Biochemist: How does a binder grip a mostly helical patch where greasy and aromatic side chains lie among polar ones? The target is a two-component system response regulator from Methylococcaceae, possibly one domain of it, and the binder is a nanobody, numbered sequentially.

Target: MSTRVLIVQDNPQNRYLLEFMLHSVGLTTLSASNGQLGLEVALSEQPDLILMDIQMPAMDGYETTRLLKQDPKTRDIPVIGVSSYAMASSRKQALEAGMVAYIEKPLIPETFLSQLEPFLP

Starting binder: EVQLVESGGGLVQTGGSLRLSCTASGSLAGINSIGWYRQVPGTQYELVAGIDTDGTPTYEDSVKGRFTISRDNAKNTLYLQMNSLKPEDTGMYYCAGAIISSRRWSWGQGTQVTVSS

Folding the sequences together gives this model.
């Protein structure tokens, strides 16, 4: 079976782009439009990888990741942060929240997919 | 190697129509998940419409009902029919897709679409 990637992203255009790019290389996607739904889908569907948008209203990607890492049922799922270009402090915050990597926008298909490859089975 | 060349962009008034074409130098059958992208400078690329790996046309929500993607494999051409154009549709439009044999992407040079109010 193909690798299953959960996309947690509040912007529908970015979800569409990510789904299309991941499908193009044979990955299966699951989507959640906010952090709370992301937690629920991660628990119920047990994805192999989570792409976590950082800037989300109410509960941002850092807090969502911290909650995922507190639950034994989801803590081992790797989380990759996706954010607008940011300062070095954003990478530090991603690591402190428990993310394994951080990808900066804008998302470009070749660059994005090569950045994911080390975390795919 | 497949080269993609876009054409059909231009200046059009709100409510108008344009038809974009993307012609491949090789077979479109060698390209997986081909689609139309747009960018306003300084912004994220937006996927506007695409033909997914299973051949299904897909669309970004804001263009559904207004844009139609299609392809003619005999002519190695991908089309985007854009109707009811709005100023927010303004941007550089690119045809791009994943090459099946290498998972590399092929991009066109882009064609400008400008929608005036």
């Amino acid at each position: 079976m193909s690798t299953r990637v959960l996309i947690v992203q509040d912007n529908p255009q970015n979800r569409y782009l990510l789904e299309f790019m991941l499908h193009s290389v044979g990955l299966t996607t699951l989507s959640a439009s906010n952090g709370q739904l992301g937690l629920e889908v991660a628990l119920s569907e047990q994805p192999d990888l989570i792409l976590m948008d950082i800037q989300m209203p109410a509960m941002d990607g850092y807090e969502t990741t911290r909650l995922l890492k507190q639950d034994p049922k989801t803590r081992d799922i790797p989380v990759i942060g996706v954010s607008s270009y940011a300062m070095a402090s954003s990478r530090k915050q991603a690591l402190e929240a428990g993310m394994v990597a951080y990808i900066e926008k804008p998302l470009i298909p070749e660059t994005f997919l090569s950045q994911l490859e080390p975390f795919l089975p | 190697e497949v080269q993609l060349v876009e054409s059909g962009g231009g200046l059009v008034q709100t409510g108008g129509s344009l038809r974009l074409s993307c012609t491949a130098s090789g077979s479109l059958a060698g390209i997986n998940s081909i689609g139309w992208y747009r960018q306003v400078p300084g912004t994220q690329y937006e996927l506007v419409a695409g033909i997914d790996t299973d051949g299904t046309p897909t669309y970004e929500d804001s263009v559904k009902g207004r844009f139609t993607i299609s392809r003619d494999n005999a002519k190695n051409t991908l089309y985007l029919q854009m109707n009811s154009l709005k100023p927010e549709d303004t941007g550089m439009y690119y045809c791009a897709g994943a090459i099946i044999s290498s998972r590399r992407w092929s991009w066109g040079q882009g064609t400008q679409v400008t929608v005036s109010s």

Structural biologist: The structures and binding changes here are computed predictions, not observations. Initially, the binder's CDR1 meets target F20 and S24, CDR2 hydrogen-bonds to Y16 and H23, and CDR3 touches P109, with framework residues adding further contacts. Each candidate is made from, and compared with, the best design so far, the template.

Biochemist: Does N32→L + I51→R improve or spoil binding?

Structural biologist: It is predicted to spoil it badly. Leucine cannot reproduce N32's side-chain hydrogen bonding to the target's S24 backbone, and arginine brings charge where I51 grazes target F20. No reliable pose emerges, so these explanations are inferences.

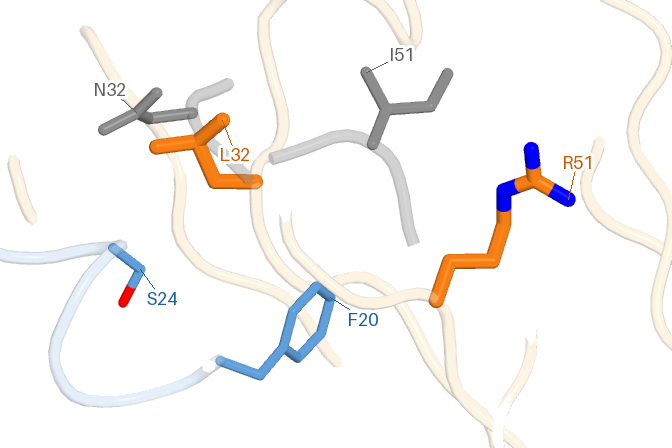
N32→L + I51→R near target F20 and S24, with old side chains gray, new ones orange and target residues blue. Dashes in these pictures mark polar contacts in a single prediction; the description keeps to bonds found in a majority of the models.

Biochemist: Would you keep S33→P + T58→G or drop it?

Structural biologist: Drop it; predicted binding suffers greatly. Binder S33 rests against target F20 and S24, while T58 hydrogen-bonds to target Y16. The new contacts are uncertain, but proline may distort CDR1, and glycine removes a hydroxyl.

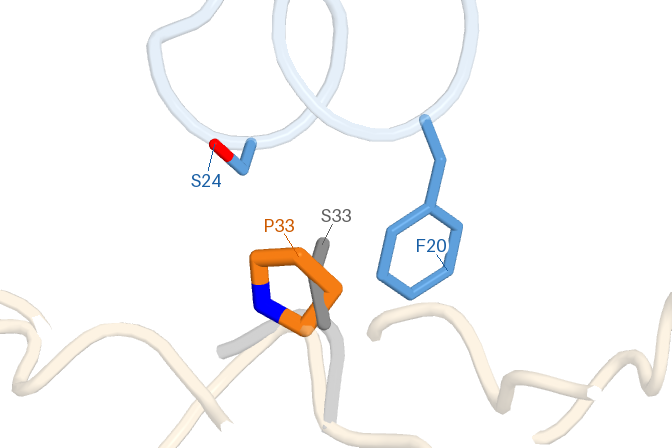
S33→P overlaid on the template's pose beside target F20 and S24.

Biochemist: Would binding be better or worse after S33→E + G50→R?

Structural biologist: Much worse, the prediction says, with no dependable pose. Binder G50 lies close enough to hydrogen-bond to target Y16 through its backbone. Two long, charged replacements probably crowd this aromatic patch.

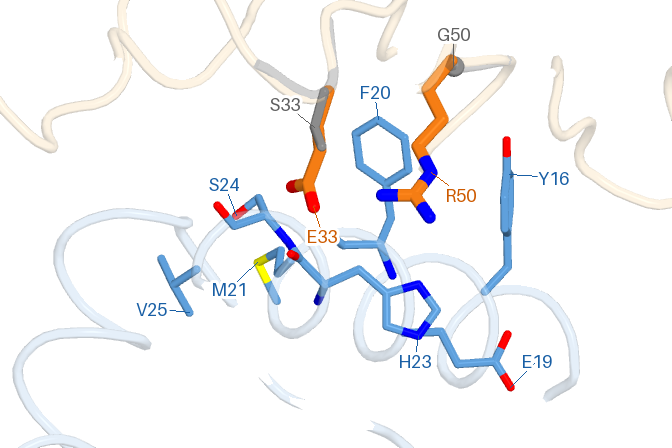
S33→E + G50→R overlaid near target Y16, F20 and S24.

Biochemist: Is G50→Y + D52→E a help, a hindrance or neither?

Structural biologist: A large predicted hindrance, leaving the pose unresolved. Tyrosine may not fit where glycine sits, and the longer glutamate could misplace the hydrogen bond from binder D52 to target H23.

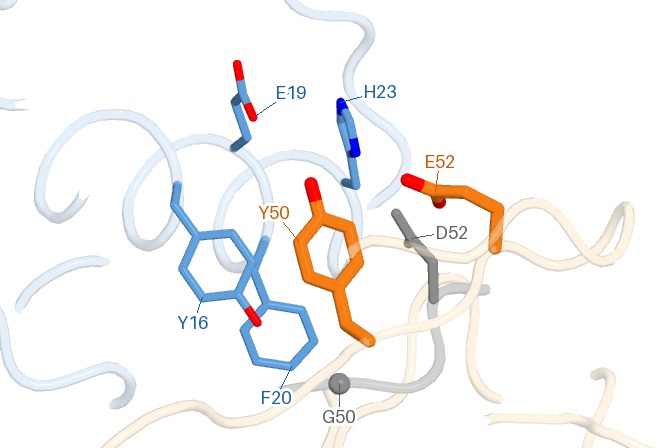
G50→Y + D52→E beside target Y16, F20 and H23.

Biochemist: Would N32→T + G35→Y make the binder better?

Structural biologist: Probably not; it models far worse and finds no convincing placement. Binder G35 just brushes target F20, so a ring there may collide with it. Threonine may also miss asparagine's bond to target S24.

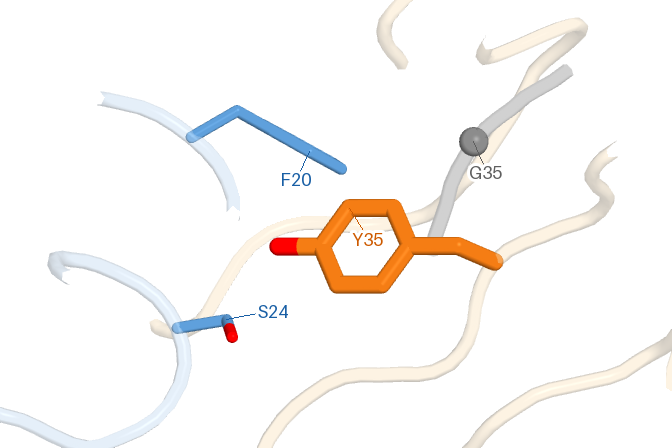
G35→Y beside target F20 and S24.

Biochemist: Does S33→Q + I34→S tend to improve binding or spoil it?

Structural biologist: The expected effect is a steep loss. Binder I34 hardly reaches target F20, so serine might instead weaken the nanobody's core, while glutamine may crowd target S24. Without a trustworthy pose, neither idea is settled.

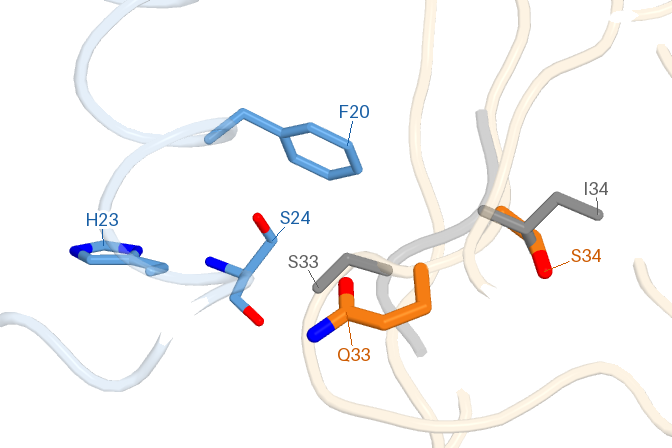
S33→Q + I34→S overlaid near target F20, H23 and S24.

Biochemist: Keep or drop T53→S + W105→E?

Structural biologist: Drop it; computed binding falls sharply, with no clear pose. Binder T53 only skims target H23 and S24, but W105 lies against target P109. A carboxylate is plausibly a poor partner for that nonpolar ring.

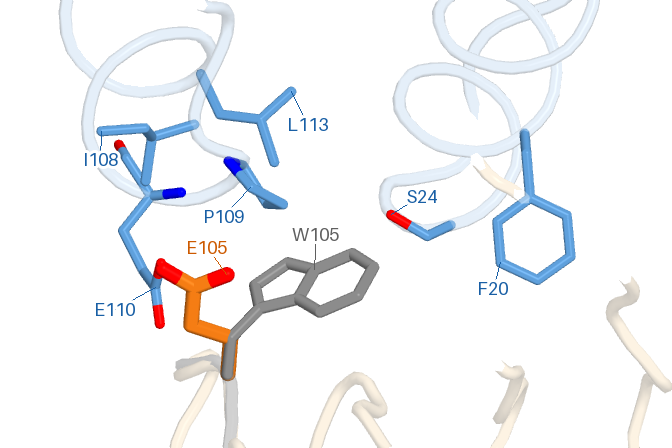
W105→E overlaid near target P109, E110 and L113.

Biochemist: Better or worse after I34→L + Y59→Q?

Structural biologist: Far worse, as modelled, and the placement is uncertain. Binder Y59 bonds to target Y16 through its backbone, which glutamine retains, and I34 scarcely touches the target. The contacts don't explain this one.

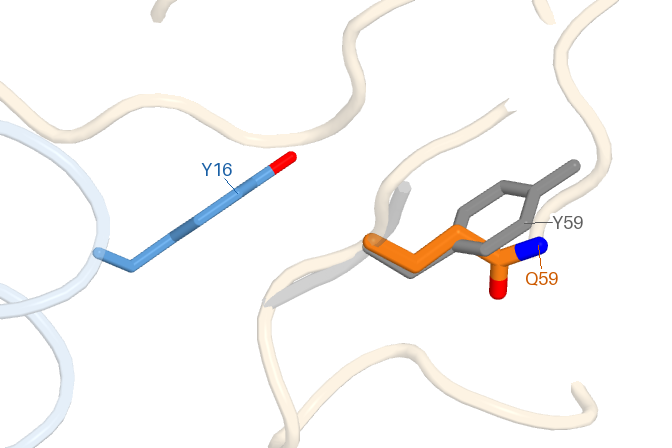
Y59→Q overlaid beside target Y16.

Biochemist: What is your verdict on G50→S + I51→V?

Structural biologist: A major hindrance in the prediction, with no secure pose. These are modest changes near target Y16 and F20. Perhaps even serine is too big at binder position 50, though valine could share the blame.

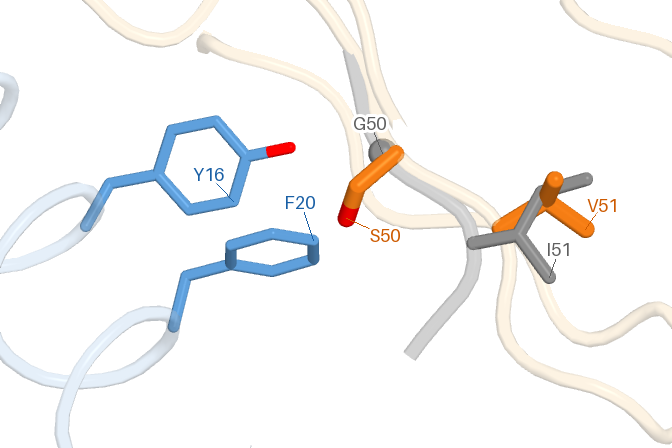
G50→S + I51→V overlaid near target Y16 and F20.

Biochemist: Would D52→N + W105→L improve the binder?

Structural biologist: Probably not; predicted binding looks much worse. Asparagine removes the charge facing target H23, and leucine may cover target P109 less well than tryptophan. The replacements' contacts cannot be assigned reliably.

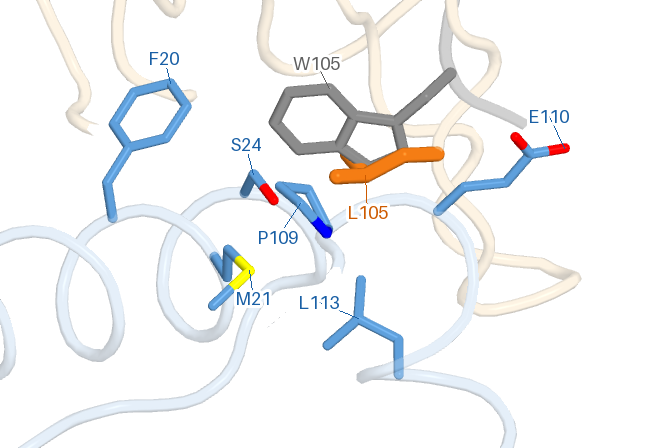
W105→L near target P109, E110 and L113.

Biochemist: Does I100→L + W105→M improve or spoil binding?

Structural biologist: It is predicted to improve it, and this candidate becomes the template. Binder I100 has no steady partner, whereas L100 meets target V25. M105 keeps the contact with target P109 and adds E110 and L113, perhaps because a flexible, unbranched chain follows that surface better. Binder Y37 and Y45 also gain contact with P109, and binder R103 forms a salt bridge with target E117. Neither mutation can take sole credit.

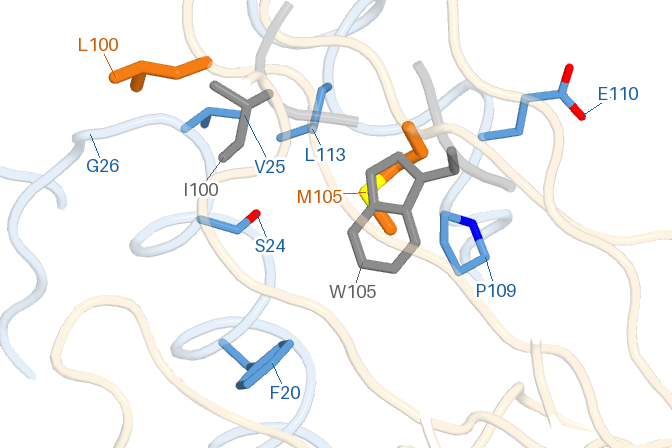
I100→L + W105→M near target V25, P109, E110 and L113.

Biochemist: Would you keep A98→Q + R103→V?

Structural biologist: Drop it; modelled binding suffers heavily, and the pose is unreliable. Valine cannot replace R103's salt bridge and may not reach target V25 and L120 as arginine does. Glutamine may overfill the spot where binder A98 meets target S24.

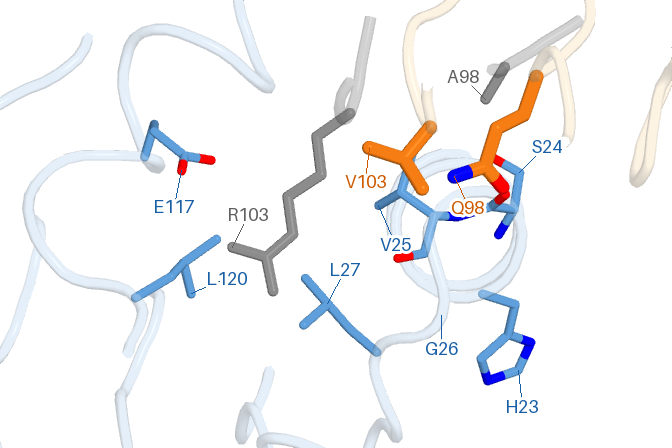
A98→Q + R103→V overlaid near target S24, V25, E117 and L120.

Biochemist: Is binding better or worse with S33→E + G35→K?

Structural biologist: Far worse, by prediction, with no settled arrangement. Small binder residues beside target S24 and F20 become long and charged, probably costing both room and favorable hydration.

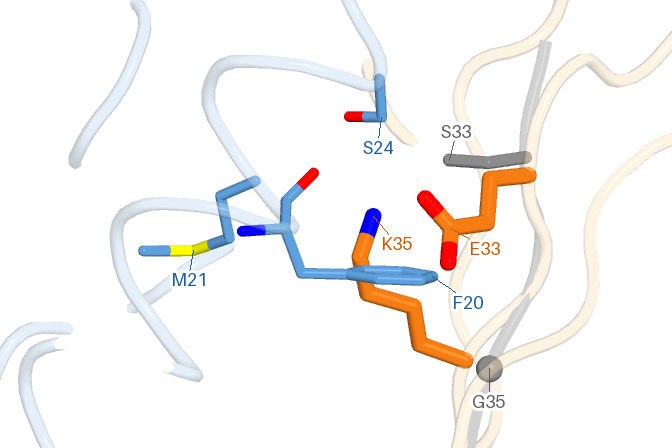
S33→E + G35→K overlaid near target F20, M21 and S24.

Biochemist: Does N32→W + D52→T help or hinder?

Structural biologist: It is expected to hinder severely. In this template, N32 bonds to target S24 and D52 leans on target F20. Tryptophan may be too bulky there, but no firm pose shows which change matters.

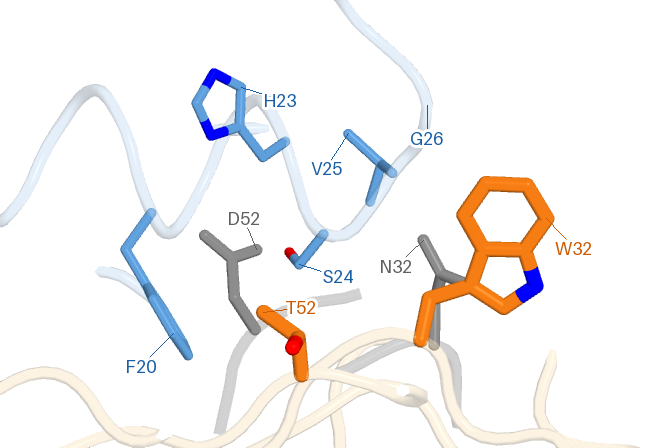
N32→W + D52→T overlaid near target F20, H23 and S24.

Biochemist: Would S33→G + T58→S make the binder better?

Structural biologist: Probably, yes; predicted binding improves, and both mutations join the template. S58 preserves threonine's hydrogen bonds and packing with target Y16. G33 only grazes target F20 and S24, giving up serine's firmer contact with S24. Binder Y37 gains target M21, while binder D52 leaves target F20. Trimming both side chains may let the surfaces settle together differently, though their contributions are inseparable.

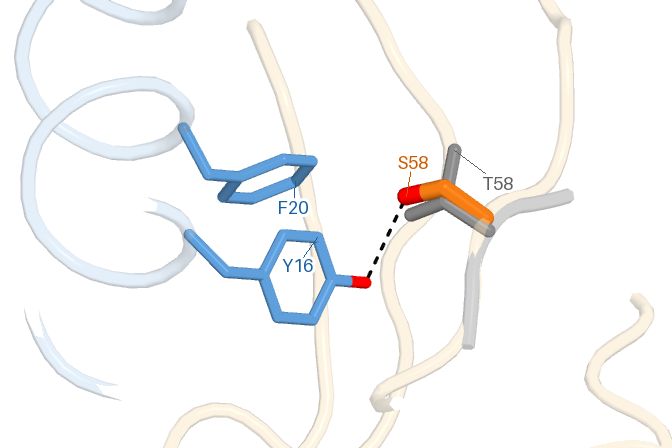
T58→S beside target Y16 and F20.

Biochemist: Does N32→R + Y59→H improve binding or spoil it?

Structural biologist: It spoils predicted binding greatly. Both positions lose their hydrogen bonds, to target S24 and Y16 respectively, and retain only glancing contact. Binder E46 gains a hydrogen bond and packing with target Q13, apparently too little to compensate.

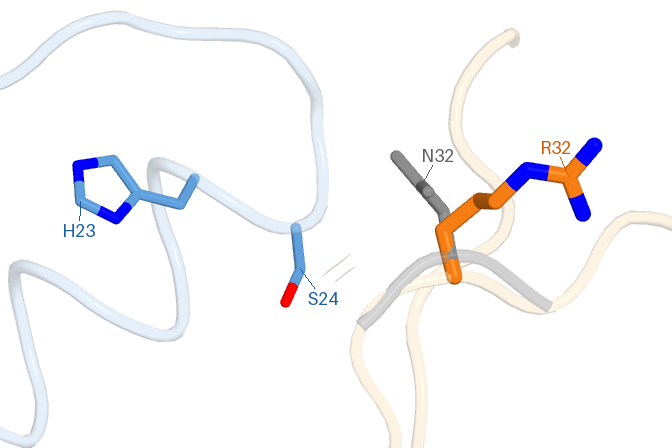
N32→R beside target H23 and S24.

Biochemist: Keep or drop G50→L + R103→W?

Structural biologist: Drop it; computed binding is far poorer, without a credible pose. Leucine may crowd target Y16 and F20, which glycine just brushes, and tryptophan lacks the charge to pair with target E117.

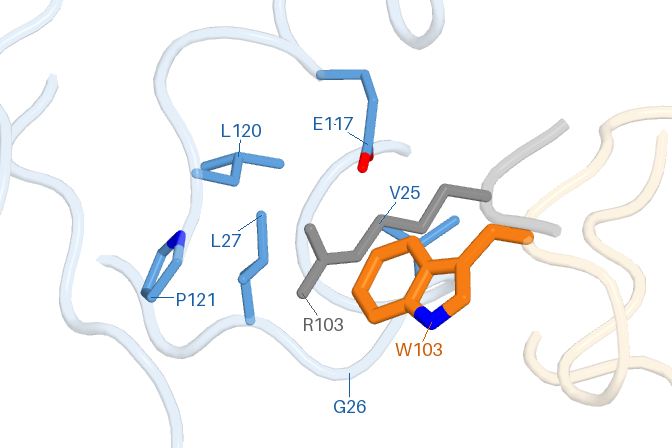
R103→W overlaid near target V25, E117 and L120.

Biochemist: Better or worse after G30→S + T53→N?

Structural biologist: Neither; predicted binding is similar, so the template stays. Binder position 30 still has no steady partner, and 53 still skims target H23 and S24. Binder N32 loses its hydrogen bond to S24 without evident cost.

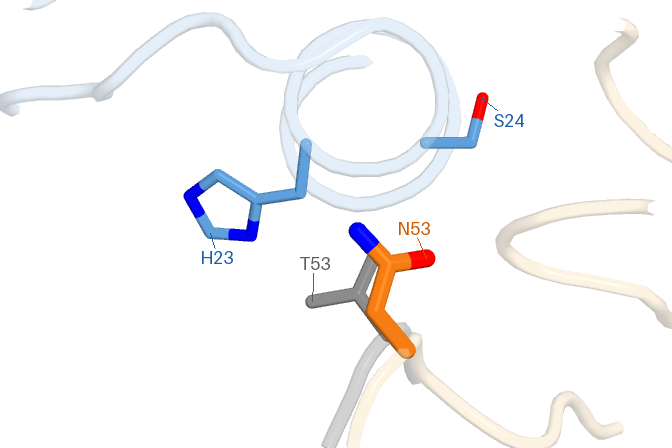
T53→N near target H23 and S24.

Biochemist: Is D54→R + S102→T a help or a hindrance?

Structural biologist: Neither, really, in the prediction, and the template stands. Neither position engages the target steadily before or after, which may explain why a charge reversal is tolerated. Binder N32's hydrogen bond disappears again, suggesting it is dispensable.

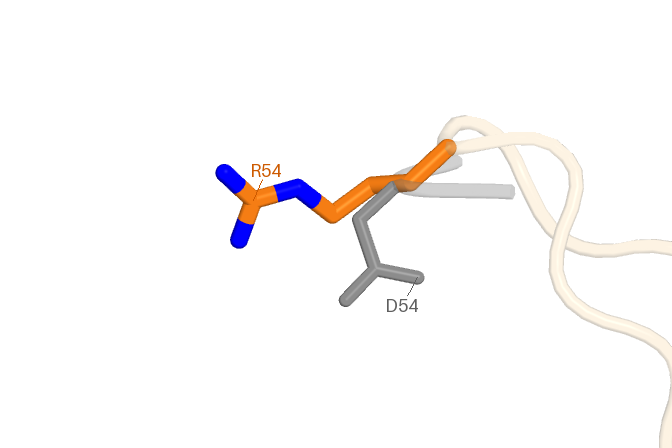
D54→R, with no target residue close enough to be drawn.

Biochemist: Which design comes out best overall?

Structural biologist: The one carrying S33→G + T58→S + I100→L + W105→M. It is predicted to bind far better than the start, with moderate confidence in its interface.

Final binder: EVQLVESGGGLVQTGGSLRLSCTASGSLAGINGIGWYRQVPGTQYELVAGIDTDGTPSYEDSVKGRFTISRDNAKNTLYLQMNSLKPEDTGMYYCAGAILSSRRMSWGQGTQVTVSS

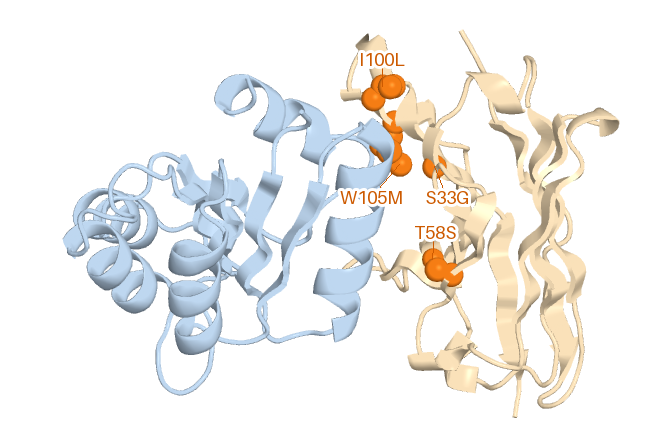
The final complex, with the target pale blue, the binder pale orange and the changed side chains as orange spheres.

Biochemist: What does this target want from a binder?

Structural biologist: The predictions favor broad nonpolar coverage edged by polar contacts. Binder Y37 and L47 together cover target L17, F20 and M21. Binder Y37, Y45, W107 and flexible M105 gather around target P109, while aliphatic L100 meets target V25. The polar links run from the binder's small S58 hydroxyl and Y59 backbone to target Y16, from E60 to target Q13, from Q44 to the target's L107 backbone, and from long, positive R103 to target E117.

They also favor glycine at binder positions 33, 35 and 50, facing target F20, so avoid bulk or charge there. Candidates replacing N32, D52, Y59 or R103, or putting glutamate or leucine at 105, all fare badly. Because the mutations come in pairs, each single-position preference remains an inference.